# Substitutions in a nanobody against an archaeal Rieske domain

The target is an archaeal Rieske domain-containing protein, from a family that typically carries an iron-sulfur cluster.

Target sequence: MSQERATGPQEIKVAEPNEIMDGGSKIIQVQGRNIALFRVKDQYFAISNNCLHRGGPLGEGEVRNYEVTCPWHGWKYNLLDGSFSLIPTLKVKTYPVKVEPEGIFIEA

Starting nanobody: QVQLVETGGGLVQAGGSLRLSCAASGNDFIPDIMGWYRQAPGKQRELVAAITRIGTTSYADSVQGRFTISRDNAKNAVYLQMNSLTPEDTAVYFCNALHFTGNSAHDFDEYWGQGTQVTVSS

A model of the two together, with the target as the first chain:
């Protein structure tokens, strides 16, 4: 039996179409990575779920103007590039998202 | 009283290296973010590098690939390894620490060192 090793980022299905309501989110595990997936005005954004402060769950945070606020201590992140509002060069990892008829996919 | 003390500055030839150290004392907490800022004559103080308590780092574009920030939480210390120095790196370098004290990113205490001079000769 042979199994080809993955040779780069894989597209992984993480949600069904329309599973996530507008303004909503889903916390997912992808290859051992804890990722928060957000839907804002039919756009999707995927970032590491772990707040840079103490690891709080960003996927449980409130979203406003493409910015998520960690529910633990209020650290805010730009969903587009993952930047921390106070020190924008500090960033959570972001993941490309692809929307297909069969579902929502993350490149990880 | 929390104090940050920088060491390791001085005069170095272009292409050379320096290692800055900063130790915090008087605190019983591990600062949430530590970093290095620099200020050259006539310029605004700018962020050089930052490191979170859990090890996430960032760098100014001008130092990316040449400088490395690290920290030792047990010693309450932050370090800046500066390689391939150029005269444009000449500045006073300041150690900075932030500790968040409430439920908002605006609720923090901020601490600064007195600064250490780095001079890079051509």
């Amino acid at each position: 039996m042979s199994q080809e090793r993955a040779t780069g980022p894989q597209e992984i299905k993480v949600a069904e179409p329309n599973e996530i309501m507008d303004g909503g989110s889903k916390i997912i595990q992808v290859q051992g990575r804890n990722i928060a997936l957000f839907r804002v005005k039919d756009q999707y954004f995927a970032i590491s779920n772990n707040c840079l402060h103490r690891g709080g769950p960003l996927g449980e945070g409130e979203v406003r103007n493409y910015e998520v606020t960690c529910p633990w201590h209020g650290w805010k992140y730009n969903l587009l590039d993952g930047s921390f509002s106070l020190i924008p060069t500090l960033k959570v990892k972001t993941y490309p998202v692809k929307v297909e008829p069969e579902g929502i996919f993350i490149e990880a | 009283q929390v104090q940050l003390v920088e060491t390791g500055g001085g005069l170095v030839q272009a292409g050379g290296s320096l290692r800055l150290s900063c130790a915090a004392s008087g605190n019983d907490f591990i600062p949430d973010i530590m970093g290095w800022y620099r200020q050259a004559p006539g310029k605004q103080r700018e962020l050089v590098a930052a490191i979170t308590r859990i090890g996430t780092t960032s760098y100014a574009d001008s130092v990316q690939g040449r400088f490395t920030i690290s920290r030792d939480n047990a010693k309450n210390a932050v370090y800046l390894q500066m390689n391939s120095l150029t005269p444009e790196d000449t500045a006073v370098y300041f150690c900075n620490a932030l500790h968040f004290t409430g439920n908002s990113a605006h609720d923090f205490d901020e601490y600064w060192g007195q600064g250490t001079q780095v001079t890079v000769s051509s």

The site spans the target's strand residues Gly74, Trp75 and Lys76 and nearby loops, including Leu52 to Arg54, Trp72, His73 and much of Phe84 to Lys91. Numbering is sequential along each chain and follows no antibody scheme.

Every structure and binding outcome here is computed, not measured. Each design is made from, and compared with, the best so far, called the parent. All substitutions are in the binder.

## Asp32Met

In CDR1, Asp32 packs against and hydrogen-bonds to target His53 and forms a salt bridge with target Arg54. Does Asp32Met compromise recognition?

Prediction: Yes, severely. The binder shifts pose, with Met32 against target Ile87. Losing the carboxylate probably removes a polar anchor.

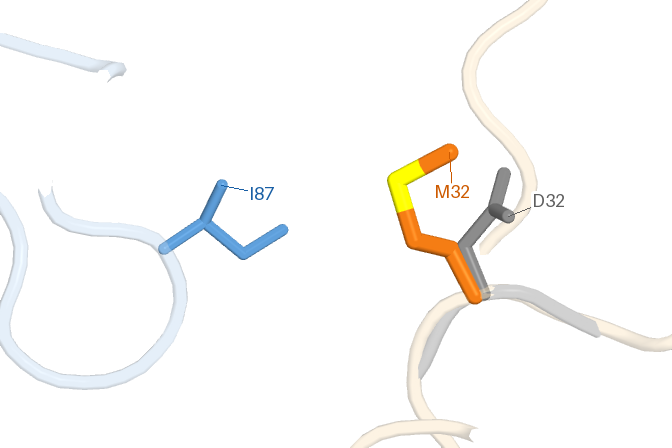
Asp32Met near target Ile87, with the old binder laid onto the new pose (old side chain gray, new orange, target blue). Here and below, any dashes link polar atoms that lie close in one sampled model; some don't hold up in repeat predictions, and the text doesn't count them.

## Ser58Val/Gly102Leu

Ser58 in CDR2 hydrogen-bonds to target Thr89 and contacts Thr89 and Leu90; Gly102 in CDR3 grazes target His73. Does Ser58Val/Gly102Leu reduce affinity?

Prediction: Yes, greatly. Leu102 packs against His73, but Val58 only brushes the target, and binder Ile33, Thr52 and Ile54 lose hydrophobic contacts. Either larger side chain could be responsible.

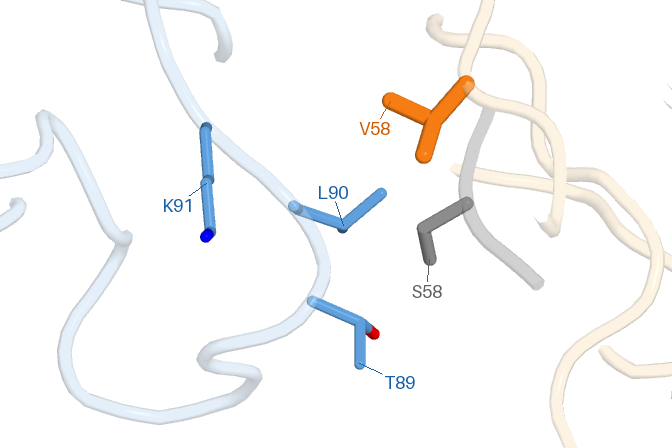
Ser58Val with target Thr89, Leu90 and Lys91.

## Phe100Ile/Ser104Arg

In CDR3, Phe100 rests on target Trp75 and Leu86, while Ser104 skims target His73 and Gly74. Does Phe100Ile/Ser104Arg weaken or strengthen the grip?

Prediction: It weakens it. Ile100 keeps Trp75 but loses Leu86, Arg104 finds no steady partner, and binder Asp32 loses its salt bridge.

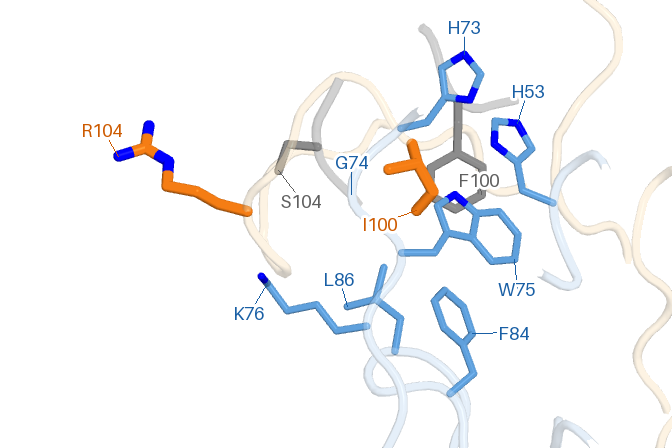
Phe100Ile/Ser104Arg near target His73, Gly74, Trp75 and Leu86.

## Phe100Ile

Phe100, which bridges target Trp75 and Leu86, now changes alone. Does Phe100Ile compromise recognition?

Prediction: Yes, recognition is compromised. The Leu86 contact again disappears, although binder Ile33 gains target Phe84. This substitution alone is costly, probably because isoleucine lacks the ring's reach and flat face.

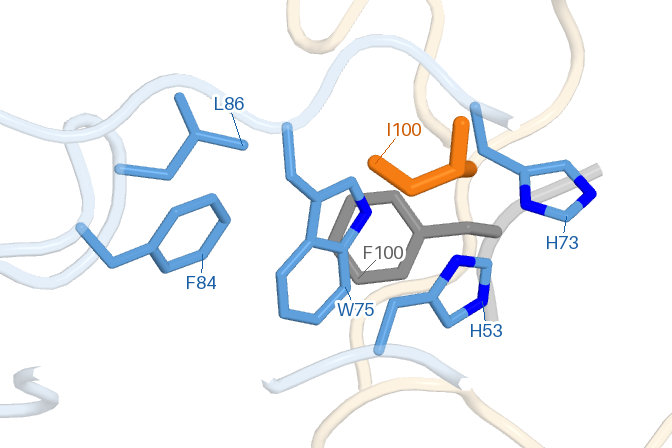
Phe100Ile near target Trp75, Phe84 and Leu86.

## Asp32Tyr/Ser58Ala

Asp32 engages target His53 and Arg54, and Ser58 hydrogen-bonds to target Thr89. Does Asp32Tyr/Ser58Ala reduce affinity?

Prediction: Yes, sharply, and no reliable pose emerges. Losing the aspartate is a plausible cause, given Asp32Met, but alanine's share is unknown.

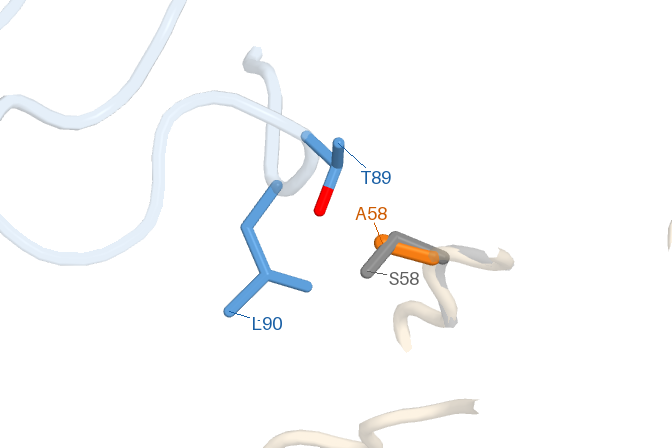
Ser58Ala near target Thr89 and Leu90, with the variant laid onto the parent's pose.

## Ile54Arg/Phe100Tyr

Ile54 in CDR2 lies against target Leu52, and Phe100 against target Trp75 and Leu86. How does Ile54Arg/Phe100Tyr affect the grip?

Prediction: It weakens it greatly. The pose changes, leaving binder Arg54 without steady contact and Tyr100 on target Ile87 and Leu90. Added charge or a hydroxyl may suit these nonpolar surfaces poorly.

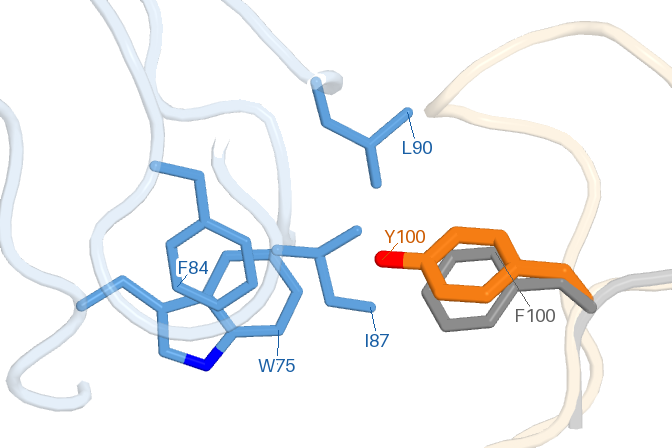
Phe100Tyr near target Trp75, Phe84, Ile87 and Leu90, with the old binder laid onto the new pose.

## Asn103Val/Phe108Leu

In CDR3, Asn103 skims target Trp72, His73 and Gly74, while Phe108 contacts target Leu86. Does Asn103Val/Phe108Leu compromise recognition?

Prediction: Yes, recognition suffers. Val103 stays peripheral, Leu108 hardly reaches Leu86, and binder Ile33 loses target Leu90. Thinner hydrophobic packing may explain this, though neither substitution is isolated.

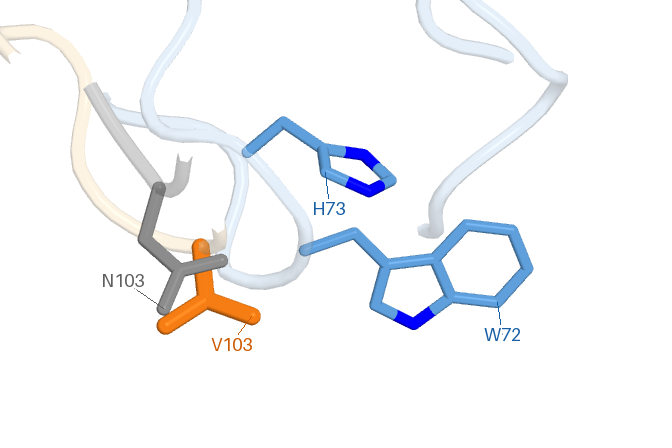
Asn103Val beside target Trp72 and His73.

## Arg53Leu/Leu98Phe

Arg53 in CDR2 sits near the like-charged target Arg54; Leu98 in CDR3 grazes target Leu86 and Ile87. Does Arg53Leu/Leu98Phe reduce affinity?

Prediction: No, it leaves it about as is. The charge pairing disappears and Phe98 packs against Leu86 and Ile87. The contacts do not explain why these apparent gains bring no benefit.

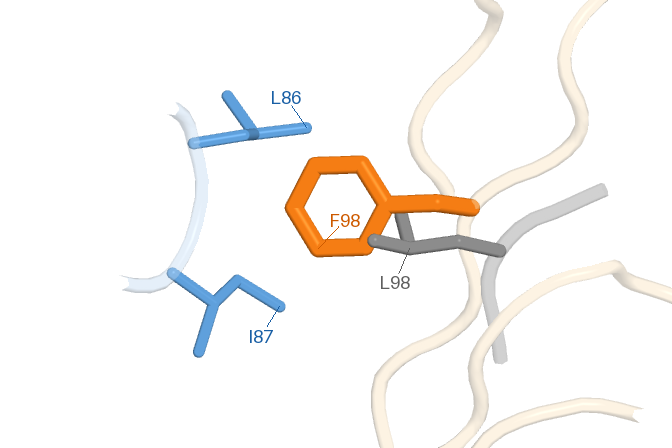
Leu98Phe with target Leu86 and Ile87.

## Ile33Met/Arg53Trp

Ile33 in CDR1 nestles against target Trp75, Ile87 and Leu90, while Arg53 neighbors target Arg54. Does Ile33Met/Arg53Trp loosen or tighten the grip?

Prediction: It loosens it greatly. Yet Met33 keeps those partners, Trp53 packs against Arg54, and binder Ala105 gains a backbone hydrogen bond with target Gly74. The contacts leave the loss unexplained.

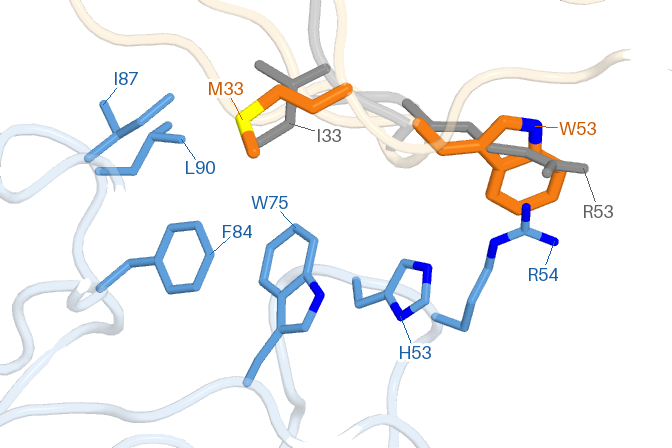
Ile33Met/Arg53Trp near target Arg54, Trp75, Ile87 and Leu90.

## Thr52Val

Thr52 in CDR2 contacts target Leu90. Does Thr52Val compromise recognition?

Prediction: No, recognition improves, and this design becomes the parent. Val52 keeps the contact. Valine has threonine's shape with a methyl replacing the hydroxyl, which probably suits the nonpolar leucine better.

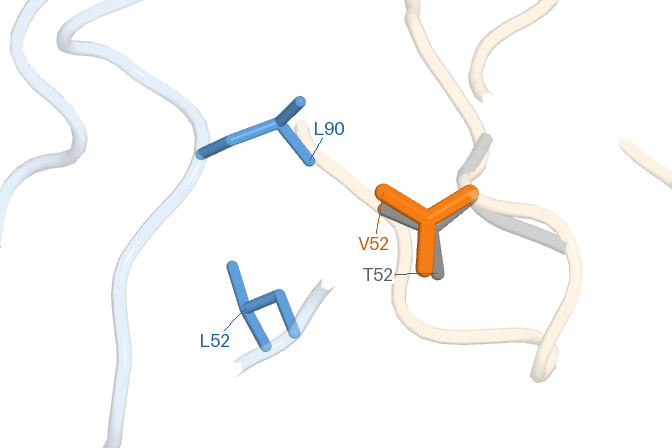
Thr52Val with target Leu52 and Leu90.

## Phe100Leu/Ala105Ile

Phe100 covers target Trp75 and Leu86, and Ala105 in CDR3 also touches Trp75. Does Phe100Leu/Ala105Ile reduce affinity?

Prediction: Yes, it reduces it. Ile105 spreads across target Trp75, Lys76, Phe84 and Leu86, but Leu100 only grazes target His53 and His73. Losing the ring may outweigh the added packing.

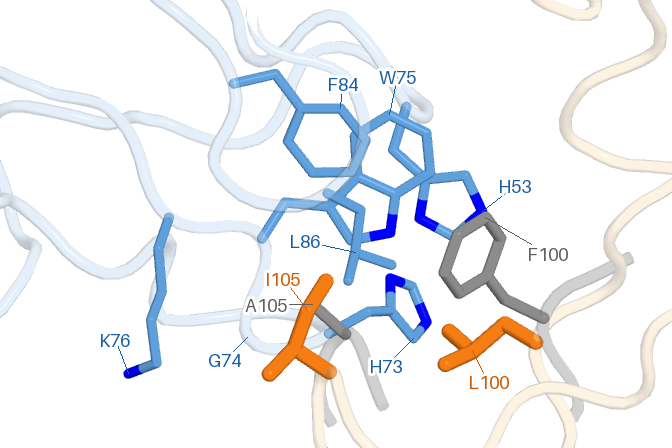
Phe100Leu/Ala105Ile near target His53, His73, Trp75, Lys76, Phe84 and Leu86.

## Thr56Leu

Thr56 in CDR2 rests against target Leu52. Does Thr56Leu weaken or strengthen the grip?

Prediction: It weakens it. Leu56 touches the same residue, so the contacts offer no explanation. A more hydrophobic side chain is not automatically a better partner for leucine.

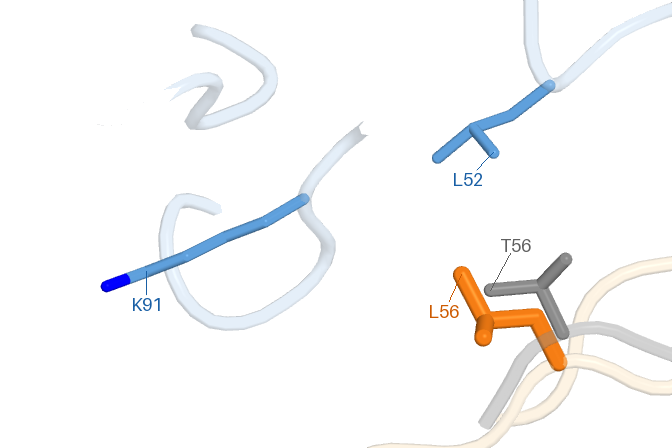
Thr56Leu with target Leu52 and Lys91.

## Ser58Met/Asn103Ile

Ser58 contacts target Thr89 and Leu90, hydrogen-bonding to the former; Asn103 skims target Trp72 to Gly74. Does Ser58Met/Asn103Ile compromise recognition?

Prediction: Yes, badly. Met58 keeps the packing without the hydrogen bond, Ile103 remains marginal, and binder Val52 loses Leu90. Methionine may crowd this spot, though Ile103 could contribute.

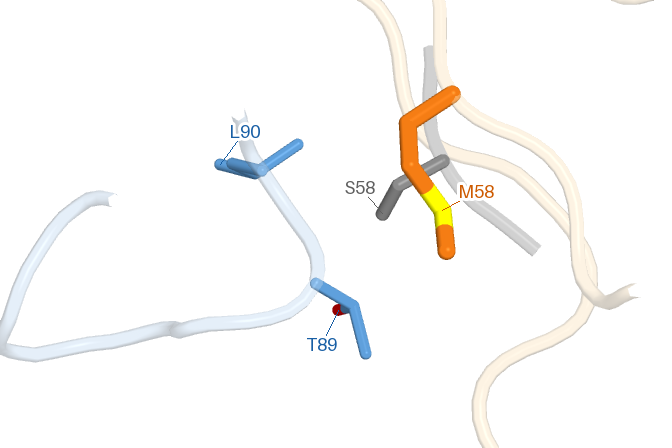
Ser58Met with target Thr89 and Leu90.

## Thr57Ile/Phe100Gly

Thr57 in CDR2 brushes target Leu90, while Phe100 spans target Trp75 and Leu86. Does Thr57Ile/Phe100Gly reduce affinity?

Prediction: Yes, greatly. Ile57 stays peripheral, Gly100 makes no steady contact, and binder Ala105 loses Trp75. New packing by binder Asp32, Ile33 and Leu98 apparently cannot replace the ring.

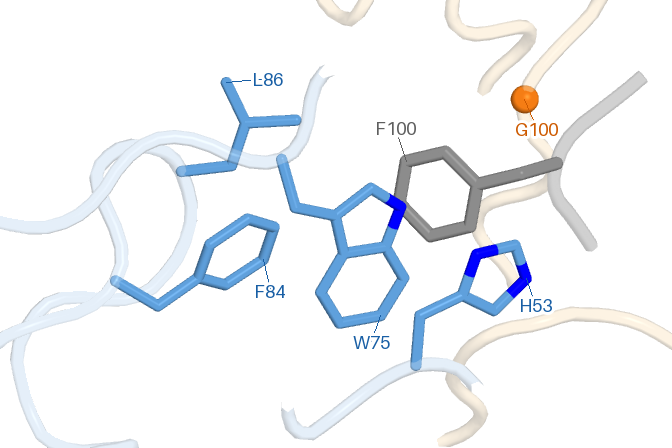
Phe100Gly near target His53, Trp75, Phe84 and Leu86.

## Ile33Ser/Ala50Leu

Ile33 contacts target Trp75, Ile87 and Leu90, and Ala50 in CDR2 also meets Leu90. What does Ile33Ser/Ala50Leu do to the grip?

Prediction: It weakens it severely, leaving no dependable pose. Serine may strip away central hydrophobic packing, leucine may crowd Leu90, or both.

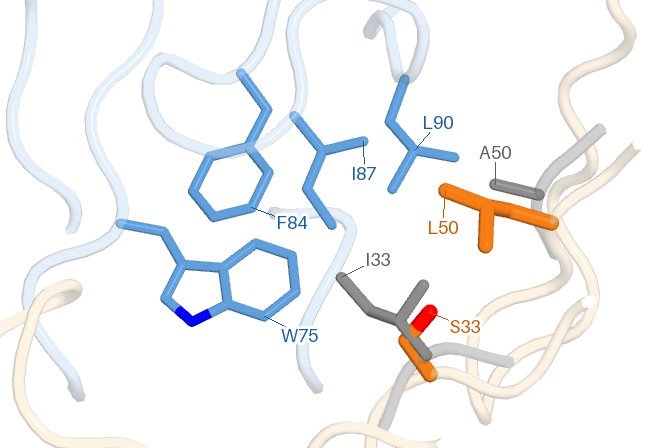
Ile33Ser/Ala50Leu near target Trp75, Phe84, Ile87 and Leu90.

## Thr57Ser/Ala105Glu

Thr57 grazes target Leu90, and Ala105 touches target Trp75. Does Thr57Ser/Ala105Glu compromise recognition?

Prediction: No, recognition improves, and both substitutions enter the parent. Ser57 remains marginal. Glu105 packs against target Trp75 and Lys76 and hydrogen-bonds to the Lys76 backbone and to target Ser85. These bonds plausibly help, although Glu105 is not tested alone.

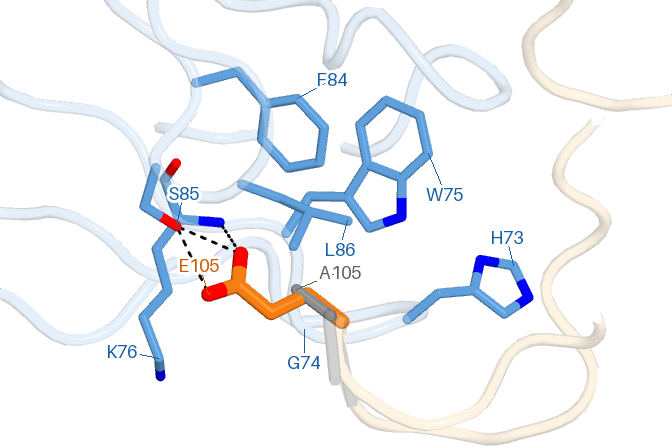
Ala105Glu near target Trp75, Lys76 and Ser85.

## Asn103Arg

Asn103 lightly touches target Trp72, His73 and Gly74. Does Asn103Arg reduce affinity?

Prediction: No, it is about unchanged, and the parent stays. Backbone hydrogen bonds form between Arg103 and Gly74 and between binder Glu105 and His73. Neither uses the arginine side chain, which may add little here.

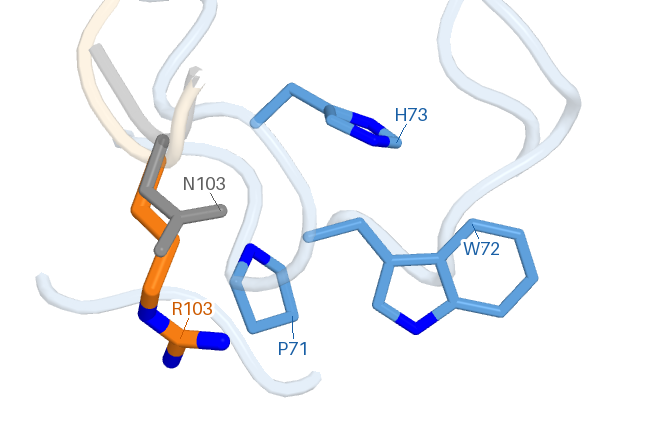
Asn103Arg near target Pro71, Trp72 and His73.

## Ser58Gly/Glu105Gln

Ser58 hydrogen-bonds to target Thr89 and contacts Thr89 and Leu90; Glu105 engages target Trp75, Lys76 and Ser85. Does Ser58Gly/Glu105Gln weaken or strengthen the grip?

Prediction: It strengthens it, and both substitutions are kept. Gln105 retains glutamate's contacts and adds target Phe84, so a charge seems unnecessary there. Gly58 gives up the hydrogen bond and hardly touches the target, while framework Leu47 now packs against Thr89. Glycine may allow a closer approach, but the credit cannot be divided.

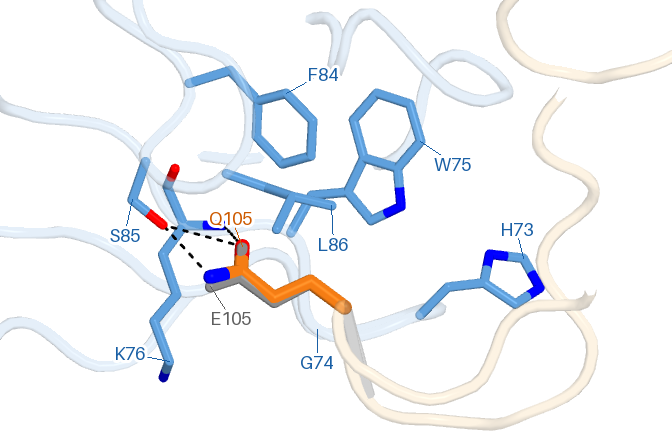
Glu105Gln near target Trp75, Lys76, Phe84 and Ser85.

## What this target wants from a binder

The best design, Thr52Val/Thr57Ser/Ser58Gly/Ala105Gln, has a confidently modelled interface and is predicted to bind far better than the start.

Final sequence: QVQLVETGGGLVQAGGSLRLSCAASGNDFIPDIMGWYRQAPGKQRELVAAIVRIGTSGYADSVQGRFTISRDNAKNAVYLQMNSLTPEDTAVYFCNALHFTGNSQHDFDEYWGQGTQVTVSS

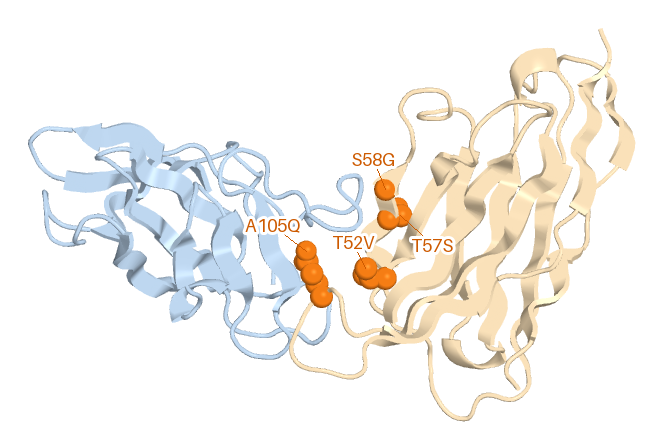
The whole final complex, target pale blue and binder pale orange, with side chains that differ from the start as orange spheres.

The predictions favor a hydrophobic center: binder Ile33 against target Trp75, Ile87 and Leu90, Phe100 across Trp75 and Leu86, and Phe108 on Leu86. Around target Leu90 they favor compact nonpolar residues, Ala50 and Val52, with glycine at binder position 58 and Leu47 reaching target Thr89.

They also favor well-placed polar groups: binder Asp32 facing target His53 and Arg54, and a long, hydrogen-bonding side chain such as Gln105 reaching the target's Lys76 backbone and Ser85.

They argue against replacing binder Asp32 or Phe100, or putting leucine at position 56. Enlarging position 58 and altering Ile33 also fare poorly, though only alongside other substitutions. Extra contacts alone do not ensure better predicted binding.